# Mutating a minibinder against UPF0262 protein GbCGDNIH1_1393

Target, UPF0262 protein GbCGDNIH1_1393: MSAKQDDTQPIQAASKRLLKVILEGEALTRLSPLQEMDRAQAVADLEAENVFSLERPLPGMTPVSEQGPYVLHLSIQEGRLIFDIRRQDDTFLTVLALALGPFRRLIKDYHLLVDSYVKAVQEAREARIQAIDMGRRGLHNEGAELMRHRLNGKISIDFETARRLFTLVCVLHQRI

Starting minibinder: MSVEVEKIEKLKRVFRSMLRSYLYYYSAKGGVRRVVEFFSLVTGYDVTVDPENPFKFTIRKRR

Co-folded model of the target and the binder:
């Protein structure tokens, strides 16, 4: 028995979410084990539960409440974070581009913490792992806040959705 | 032998810490399995968790 609403039913609340998240980029072929775990689980968490909707009707288009759920194609192109937002049937709806610059320091820190974490696990250094985890928690929270700030006025997302999207940005960007 | 026992005890503490941190970050199903797989890949040790409580586990060298 389904623990949630039957997905075959037309439900208004189900329209304000991402149905699927598709990542695109060369970096995806070179992920470390921890990055791959982050990628896979961030996508799984997003697809299981999220809040994501356009804040304004598109000119000449149906109301926002009738446009979702969405399929998101996420990529980084020429220093920009690209949100290619599509309808449920994967047809084009709109595209949003954010400058990547504001994220670059956080992305760099993500990769440094990933490397340190793997080394600390290999060396069985529990106290160091705990310290790095505190740093990772702060980093992802900062990234979530930045993501929400940059999307303000354009796309409505909750904190957890923003946190997962930030993780995916880090995975999409090759480190320095 | 004594060295191996000490290493296993350290690794148990490490895995427990990783599991706590993981459950803070992620909530979707299948995540505990990903932590086990990551731990094995990085350390060379396999973890078997209790299906109902992932904090009940055993660790053994993969080889």
């Amino acid at each position: 028995m389904s623990a949630k609403q039957d997905d075959t039913q037309p439900i208004q609340a189900a329209s304000k979410r991402l149905l699927k998240v598709i990542l695109e980029g060369e970096a995806l072929t070179r992920l470390s084990p921890l990055q791959e775990m982050d990628r896979a689980q961030a996508v799984a968490d997003l697809e299981a539960e999220n809040v994501f909707s356009l804040e304004r009707p598109l000119p000449g288009m149906t109301p926002v409440s009738e446009q979702g759920p969405y399929v998101l194609h996420l990529s980084i192109q020429e220093g920009r974070l690209i949100f290619d937002i599509r309808r449920q049937d994967d047809t084009f709806l709109t595209v949003l581009a954010l400058a990547l610059g504001p994220f670059r320091r956080l992305i760099k820190d993500y990769h440094l913490l990933v490397d340190s974490y793997v080394k600390a696990v290999q060396e069985a250094r529990e106290a160091r792992i705990q310290a790095i985890d505190m740093g990772r928690r702060g980093l992802h929270n900062e990234g979530a806040e930045l993501m929400r700030h940059r999307l303000n006025g354009k796309i409505s997302i909750d904190f957890e959705t923003a946190r997962r999207l930030f993780t995916l940005v880090c995975v999409l960007h090759q480190r320095i | 032998m004594s060295v191996e026992v000490e290493k296993i005890e350290k690794l148990k503490r490490v895995f427990r810490s990783m599991l706590r941190s993981y459950l803070y970050y992620y909530s979707a199903k299948g995540g505990v399995r990903r932590v086990v797989e990551f731990f094995s890949l990085v350390t060379g040790y396999d973890v078997t968790v209790d299906p109902e409580n992932p904090f009940k586990f055993t660790i053994r060298k993969r080889r």

All structures and outcomes here are computed rather than measured, with each effect drawn from a comparison of predicted interfaces.

## 1. V14K, M18Q, Y22W and Y24F

In the binder's first helix, V14 rests against target A124, E126 and I129, M18 against V121 and Y24 against R137, while Y22 hydrogen-bonds to Q41. Mutating all four gives a design that ranks far lower than the start. The model cannot place it reliably. Polar side chains at 14 and 18 may suit this largely nonpolar patch poorly, though neither mutation is isolated.

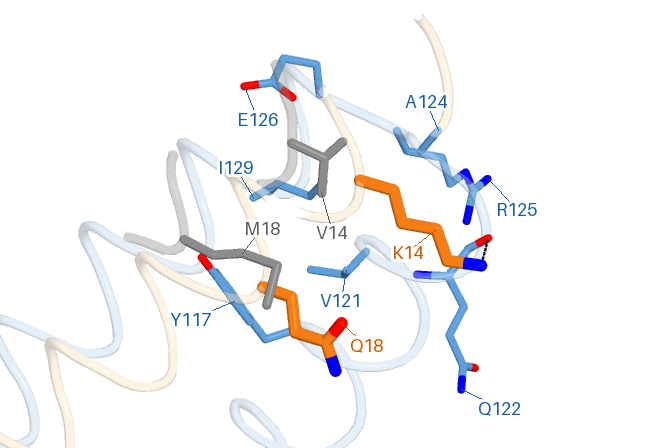
V14K and M18Q near target V121, A124, E126 and I129, with old side chains gray, new ones orange and target residues blue. Throughout, dashed lines are the polar contacts of just the one model drawn; the text goes by what most predictions agree on, which may be fewer bonds.

## 2. V14Q and F38Y

Binder V14 again changes, now alongside F38, a second-helix residue nestled among target P33, L34, M37, Y117 and V118. By the model, this design is far less likely to bind than the start. Its placement is uncertain. Both mutations bring polar groups to hydrophobic contacts, and either could be responsible.

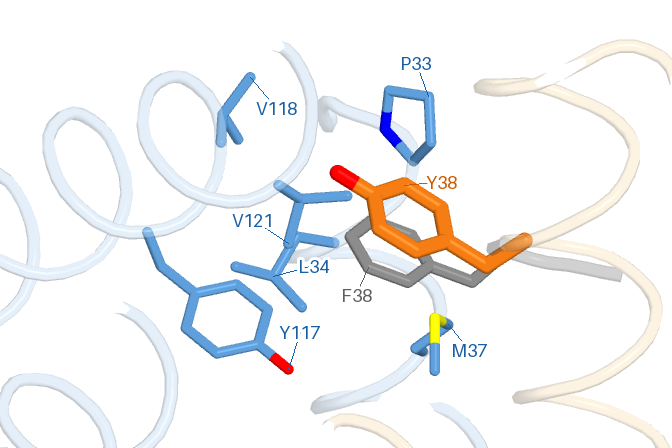
F38Y with target P33, L34, M37, Y117, V118 and V121.

## 3. K7R, S21E, Y25N and A28G

Binder K7 has no lasting contact, and S21 hydrogen-bonds to target D133. Y25 lies against R136, R137 and H140 and bonds through its backbone to R163 and R164, while loop residue A28 meets Q41, A44 and D45. The design ranks higher and becomes the current lead, carrying all four mutations forward.

Binder E21 forms a salt bridge with target R137, despite sitting near the like-charged D133. N25 and G28 retain only backbone bonds, to R164 and D45 respectively, and R7 stays free. The salt bridge may help, but the credit cannot be divided.

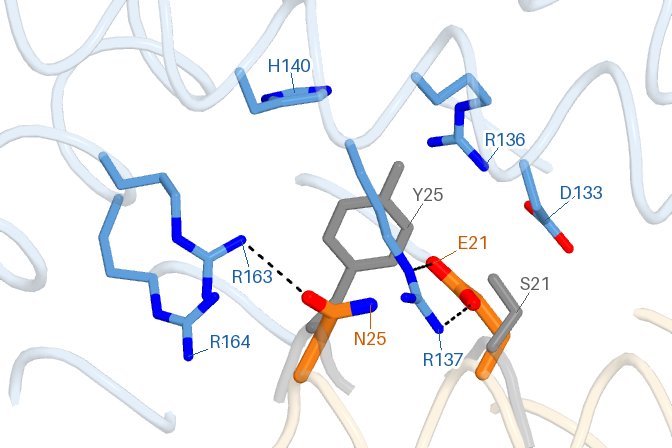
Y25N and S21E near target D133, R136, R137, H140, R163 and R164.

## 4. R13H, Y26F, F38Y and L41P

Binder R13 forms a salt bridge with target E126, Y26 leans on D45, F38 occupies its hydrophobic patch and L41 touches P33. With these replaced, the design ranks far below the current lead. H13 loses the salt bridge and the new proline leaves P33, although F26 gains contacts and Y38 stays in the patch. Proline may also distort the second helix.

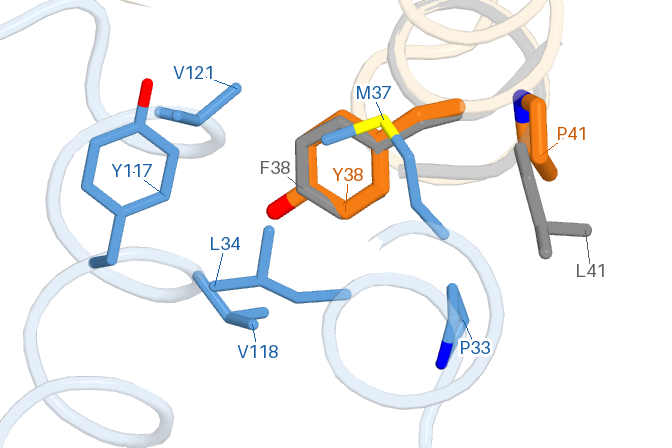
F38Y and L41P beside target P33, L34, M37, Y117, V118 and V121.

## 5. K10L, E21D, N25V and F38Q

Binder K10 grazes target A124, E21 pairs with R137, N25 bonds through its backbone to R164, and F38 sits against P33 and its neighbours. The model finds the mutant far less likely to bind. No dependable arrangement emerges, but trading an aromatic ring for a polar amide at 38 is a plausible cause.

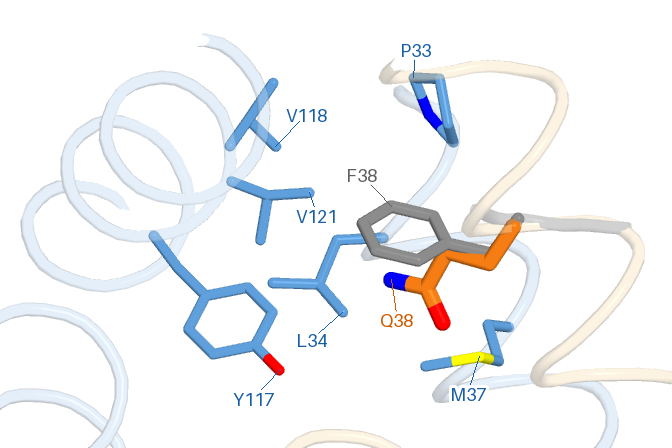
F38Q, laid onto the earlier design's pose, near target P33, L34, M37, Y117, V118 and V121.

## 6. S17D and L41E

Two acids replace binder S17, which brushes target E126, I129 and Q130, and L41, which rests on P33. This design ranks lower than the current lead. D17 hydrogen-bonds to Q130 but approaches the negative E126, and binder V14 loses touch with that residue. Repulsion may contribute, as may placing the new glutamate against nonpolar P33.

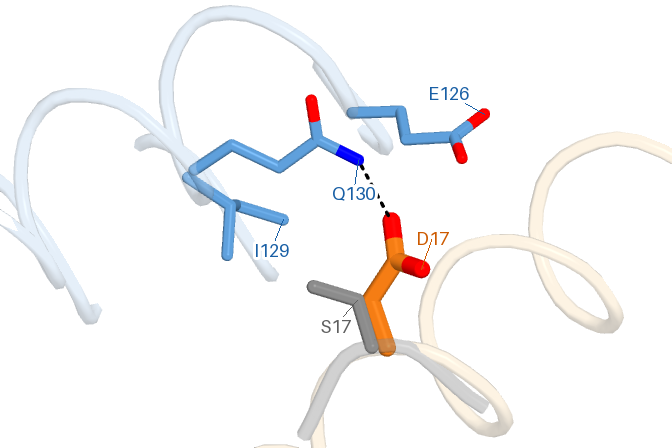
S17D with target E126, I129 and Q130.

## 7. E21H, S27Y, R34A and F38H

Binder E21 pairs with target R137, the S27 backbone bonds to D45, R34 lies along M37 and A40, and F38 covers the adjoining hydrophobic patch. Binding is predicted to be much less likely after these mutations. The model settles on no clear complex, so contacts offer no explanation, though histidine is a more polar ring than phenylalanine.

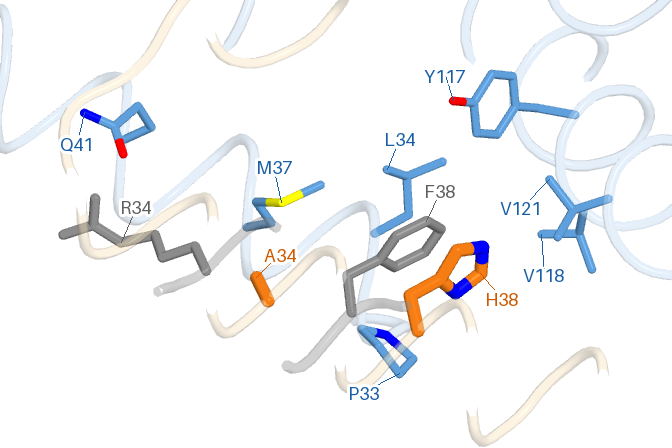
F38H and R34A near target P33, L34, M37, Q41, Y117, V118 and V121.

## 8. E21D, Y24K, V35F and F38W

Binder E21 and Y24 both contact target R137, V35 skims M37, and F38 reaches from P33 to V118. The resulting design ranks far lower. The shorter D21 loses the salt bridge yet remains near D133, and K24 makes no lasting contact. F35 meets M37, while W38 gives up M37, Y117 and V118 and picks up V121. Unrelieved repulsion and a poorer fit of the larger ring could both matter.

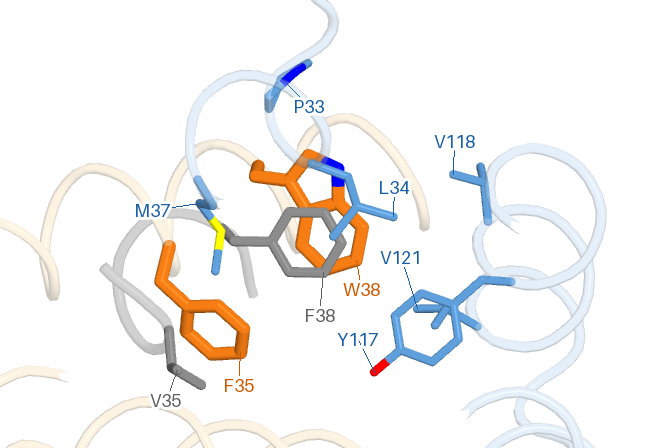
F38W and V35F beside target P33, L34, M37, Y117, V118 and V121.

## 9. K10R, R34K, F38W and L41Q

In the current lead, K10 lightly meets target A124, R34 lies on M37 and A40, and F38 and L41 share P33. By the model, the mutant is less likely to bind. R10 settles against A124, but binder K34 and Q41 make only faint contact, and W38 again misses M37 and V118. The second helix seems to fit less snugly.

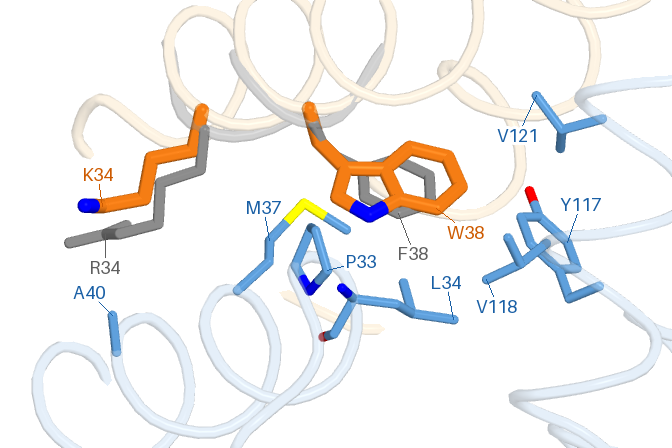
F38W and R34K near target P33, L34, M37, A40, Y117, V118 and V121.

## 10. E21N and R34P

These mutations remove the binder's E21 salt bridge to target R137 and the R34 side chain running along M37 and A40. The ranking is essentially unchanged, and the current lead stays. N21 hydrogen-bonds to D133, and P34 touches M37 and Q41. A neutral hydrogen bond without repulsion may make up for the lost salt bridge.

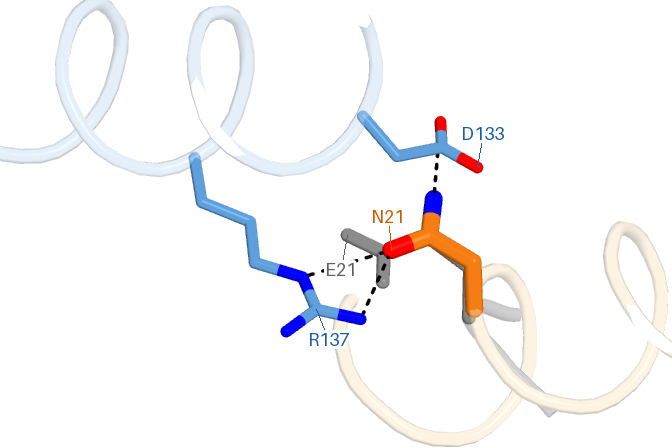
E21N with target D133 and R137.

## 11. E21K and V42T

Binder E21, between target D133 and R137, reverses its charge, while V42, which touches V118, V121 and Q122, gains a hydroxyl. The design falls far below the current lead in rank. K21 pairs with D133 but nears the positive R136, and binder Y24, N25 and Y26 lose contacts. T42 keeps the same neighbours. Either the disturbance around 21 or a polar group against the target's valines could explain the drop.

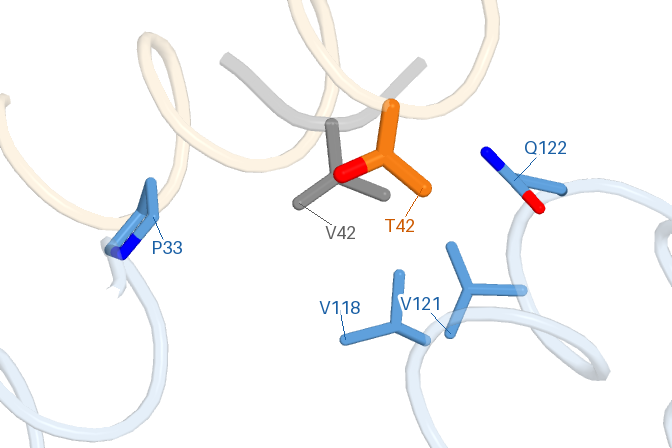
V42T beside target P33, V118, V121 and Q122.

## 12. Y22Q and Y24E

Two first-helix tyrosines change: binder Y22, resting on target Q41, and Y24, resting on R137. The model rates this design more likely to bind, and it becomes the current lead with both mutations. Q22 hydrogen-bonds to Q41, a natural pairing of amides. E24 has no stable partner, though its charge may complement the nearby arginines from a distance. Their separate contributions are unknown.

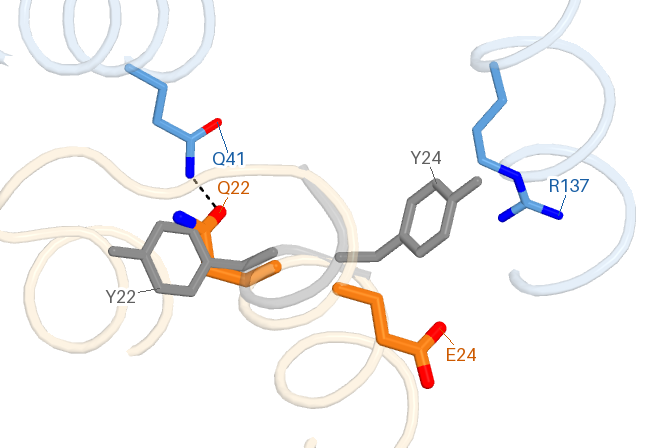
Y22Q and Y24E with target Q41 and R137.

## 13. V3A and R63Q

Binder V3 and R63 lie at opposite ends of the chain, and neither holds a contact with the target. The mutant ranks about level with the current lead and is not kept. The new residues also stay clear of the target, which probably explains the indifference.

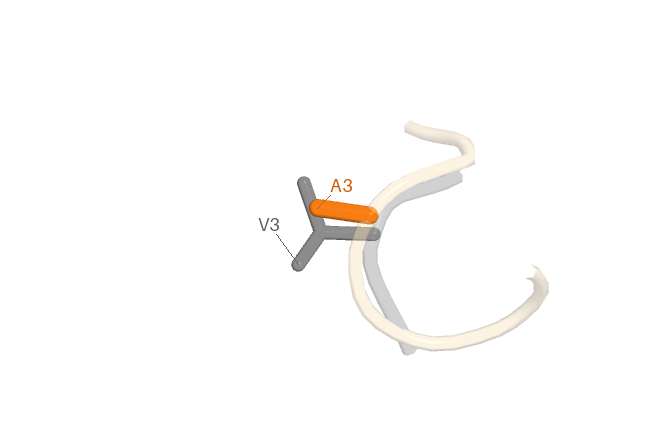
V3A, with no target residue close enough to be drawn.

## 14. G31V and R34N

In the binder's second helix, G31 just reaches target Q41, and R34 lies along M37, A40 and Q41. By the model, binding is about as likely as before, so the current lead stands. V31 remains marginal, while N34 retains M37 and Q41. As in design 10, arginine at 34 appears dispensable.

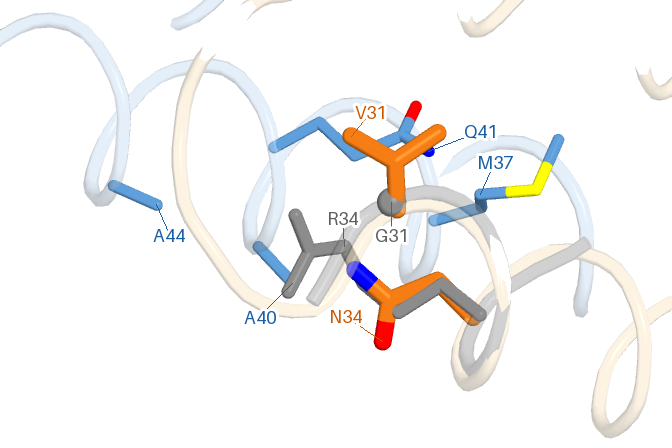
R34N and G31V near target M37, A40, Q41 and A44.

## 15. R34E and F38M

Binder R34, spanning target M37, A40 and Q41, changes together with F38, which reaches from P33 across to Y117 and V118. This pair ranks far lower. E34 touches only M37, and M38 keeps P33, L34 and M37 but loses Y117 and V118. A flexible hydrophobic chain may be a poor substitute for the ring, although the new acid could share the blame.

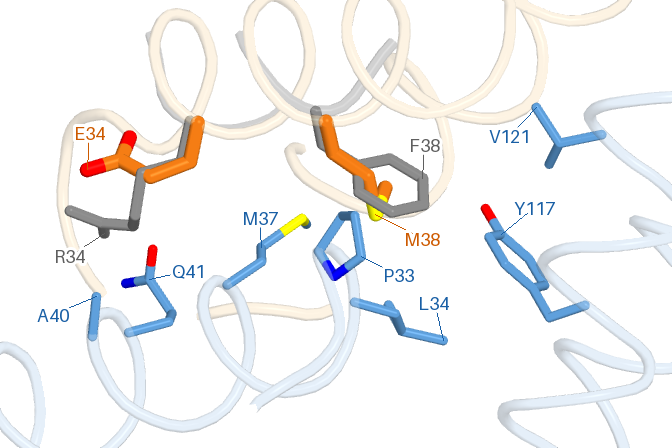
F38M and R34E with target P33, L34, M37, A40, Q41, Y117 and V121.

## 16. R34S and F38V

Smaller residues now replace binder R34, along target M37, A40 and Q41, and F38, in the hydrophobic patch. The design is less likely to bind, by the model. S34 retains only M37, and V38 only P33 and M37. Valine probably underfills the patch, though the contacts do not explain why the drop is milder than in design 15.

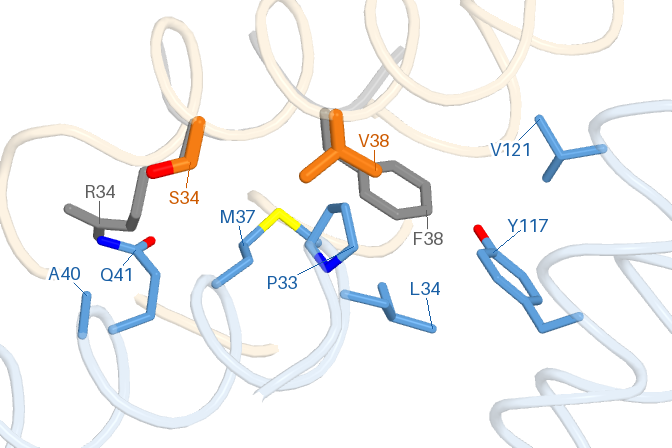
F38V and R34S with target P33, L34, M37, A40, Q41, Y117 and V121.

## What the predictions favor

The best overall is design 12, which combines K7R, S21E, Y22Q, Y24E, Y25N and A28G. It ranks far higher than the start, and its interface is predicted with confidence.

Final sequence: MSVEVERIEKLKRVFRSMLREQLENYSGKGGVRRVVEFFSLVTGYDVTVDPENPFKFTIRKRR

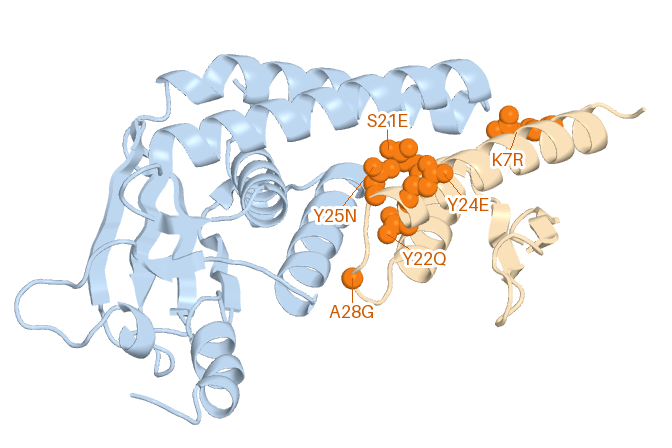
The final complex, with the target pale blue, the binder pale orange and side chains that differ from the start as orange spheres.

The predictions favor keeping the binder's hydrophobic contacts: F38 against target P33, L34, M37, Y117 and V118, flanked by L41 and V42, with V14 and M18 covering V121, A124 and I129. Every design that replaces F38 ranks lower, as does every design that makes one of the other four more polar, although these mutations always have companions.

Around this core, the model favors polar partners: binder R13 for target E126, Q22 for Q41, and glutamate at 21 for R137, with asparagine there an apparent alternative. Binder N25, S27 and G28 contribute backbone bonds to target R164 and D45, and the tyrosines at 22, 24 and 25 seem unnecessary. Position 34 tolerates some substitutions, and positions 3 and 63 appear to matter little. The lower-ranking designs suggest avoiding an acid at 17, aspartate or lysine at 21, proline at 41, and any change to the size or polarity of the ring at 38.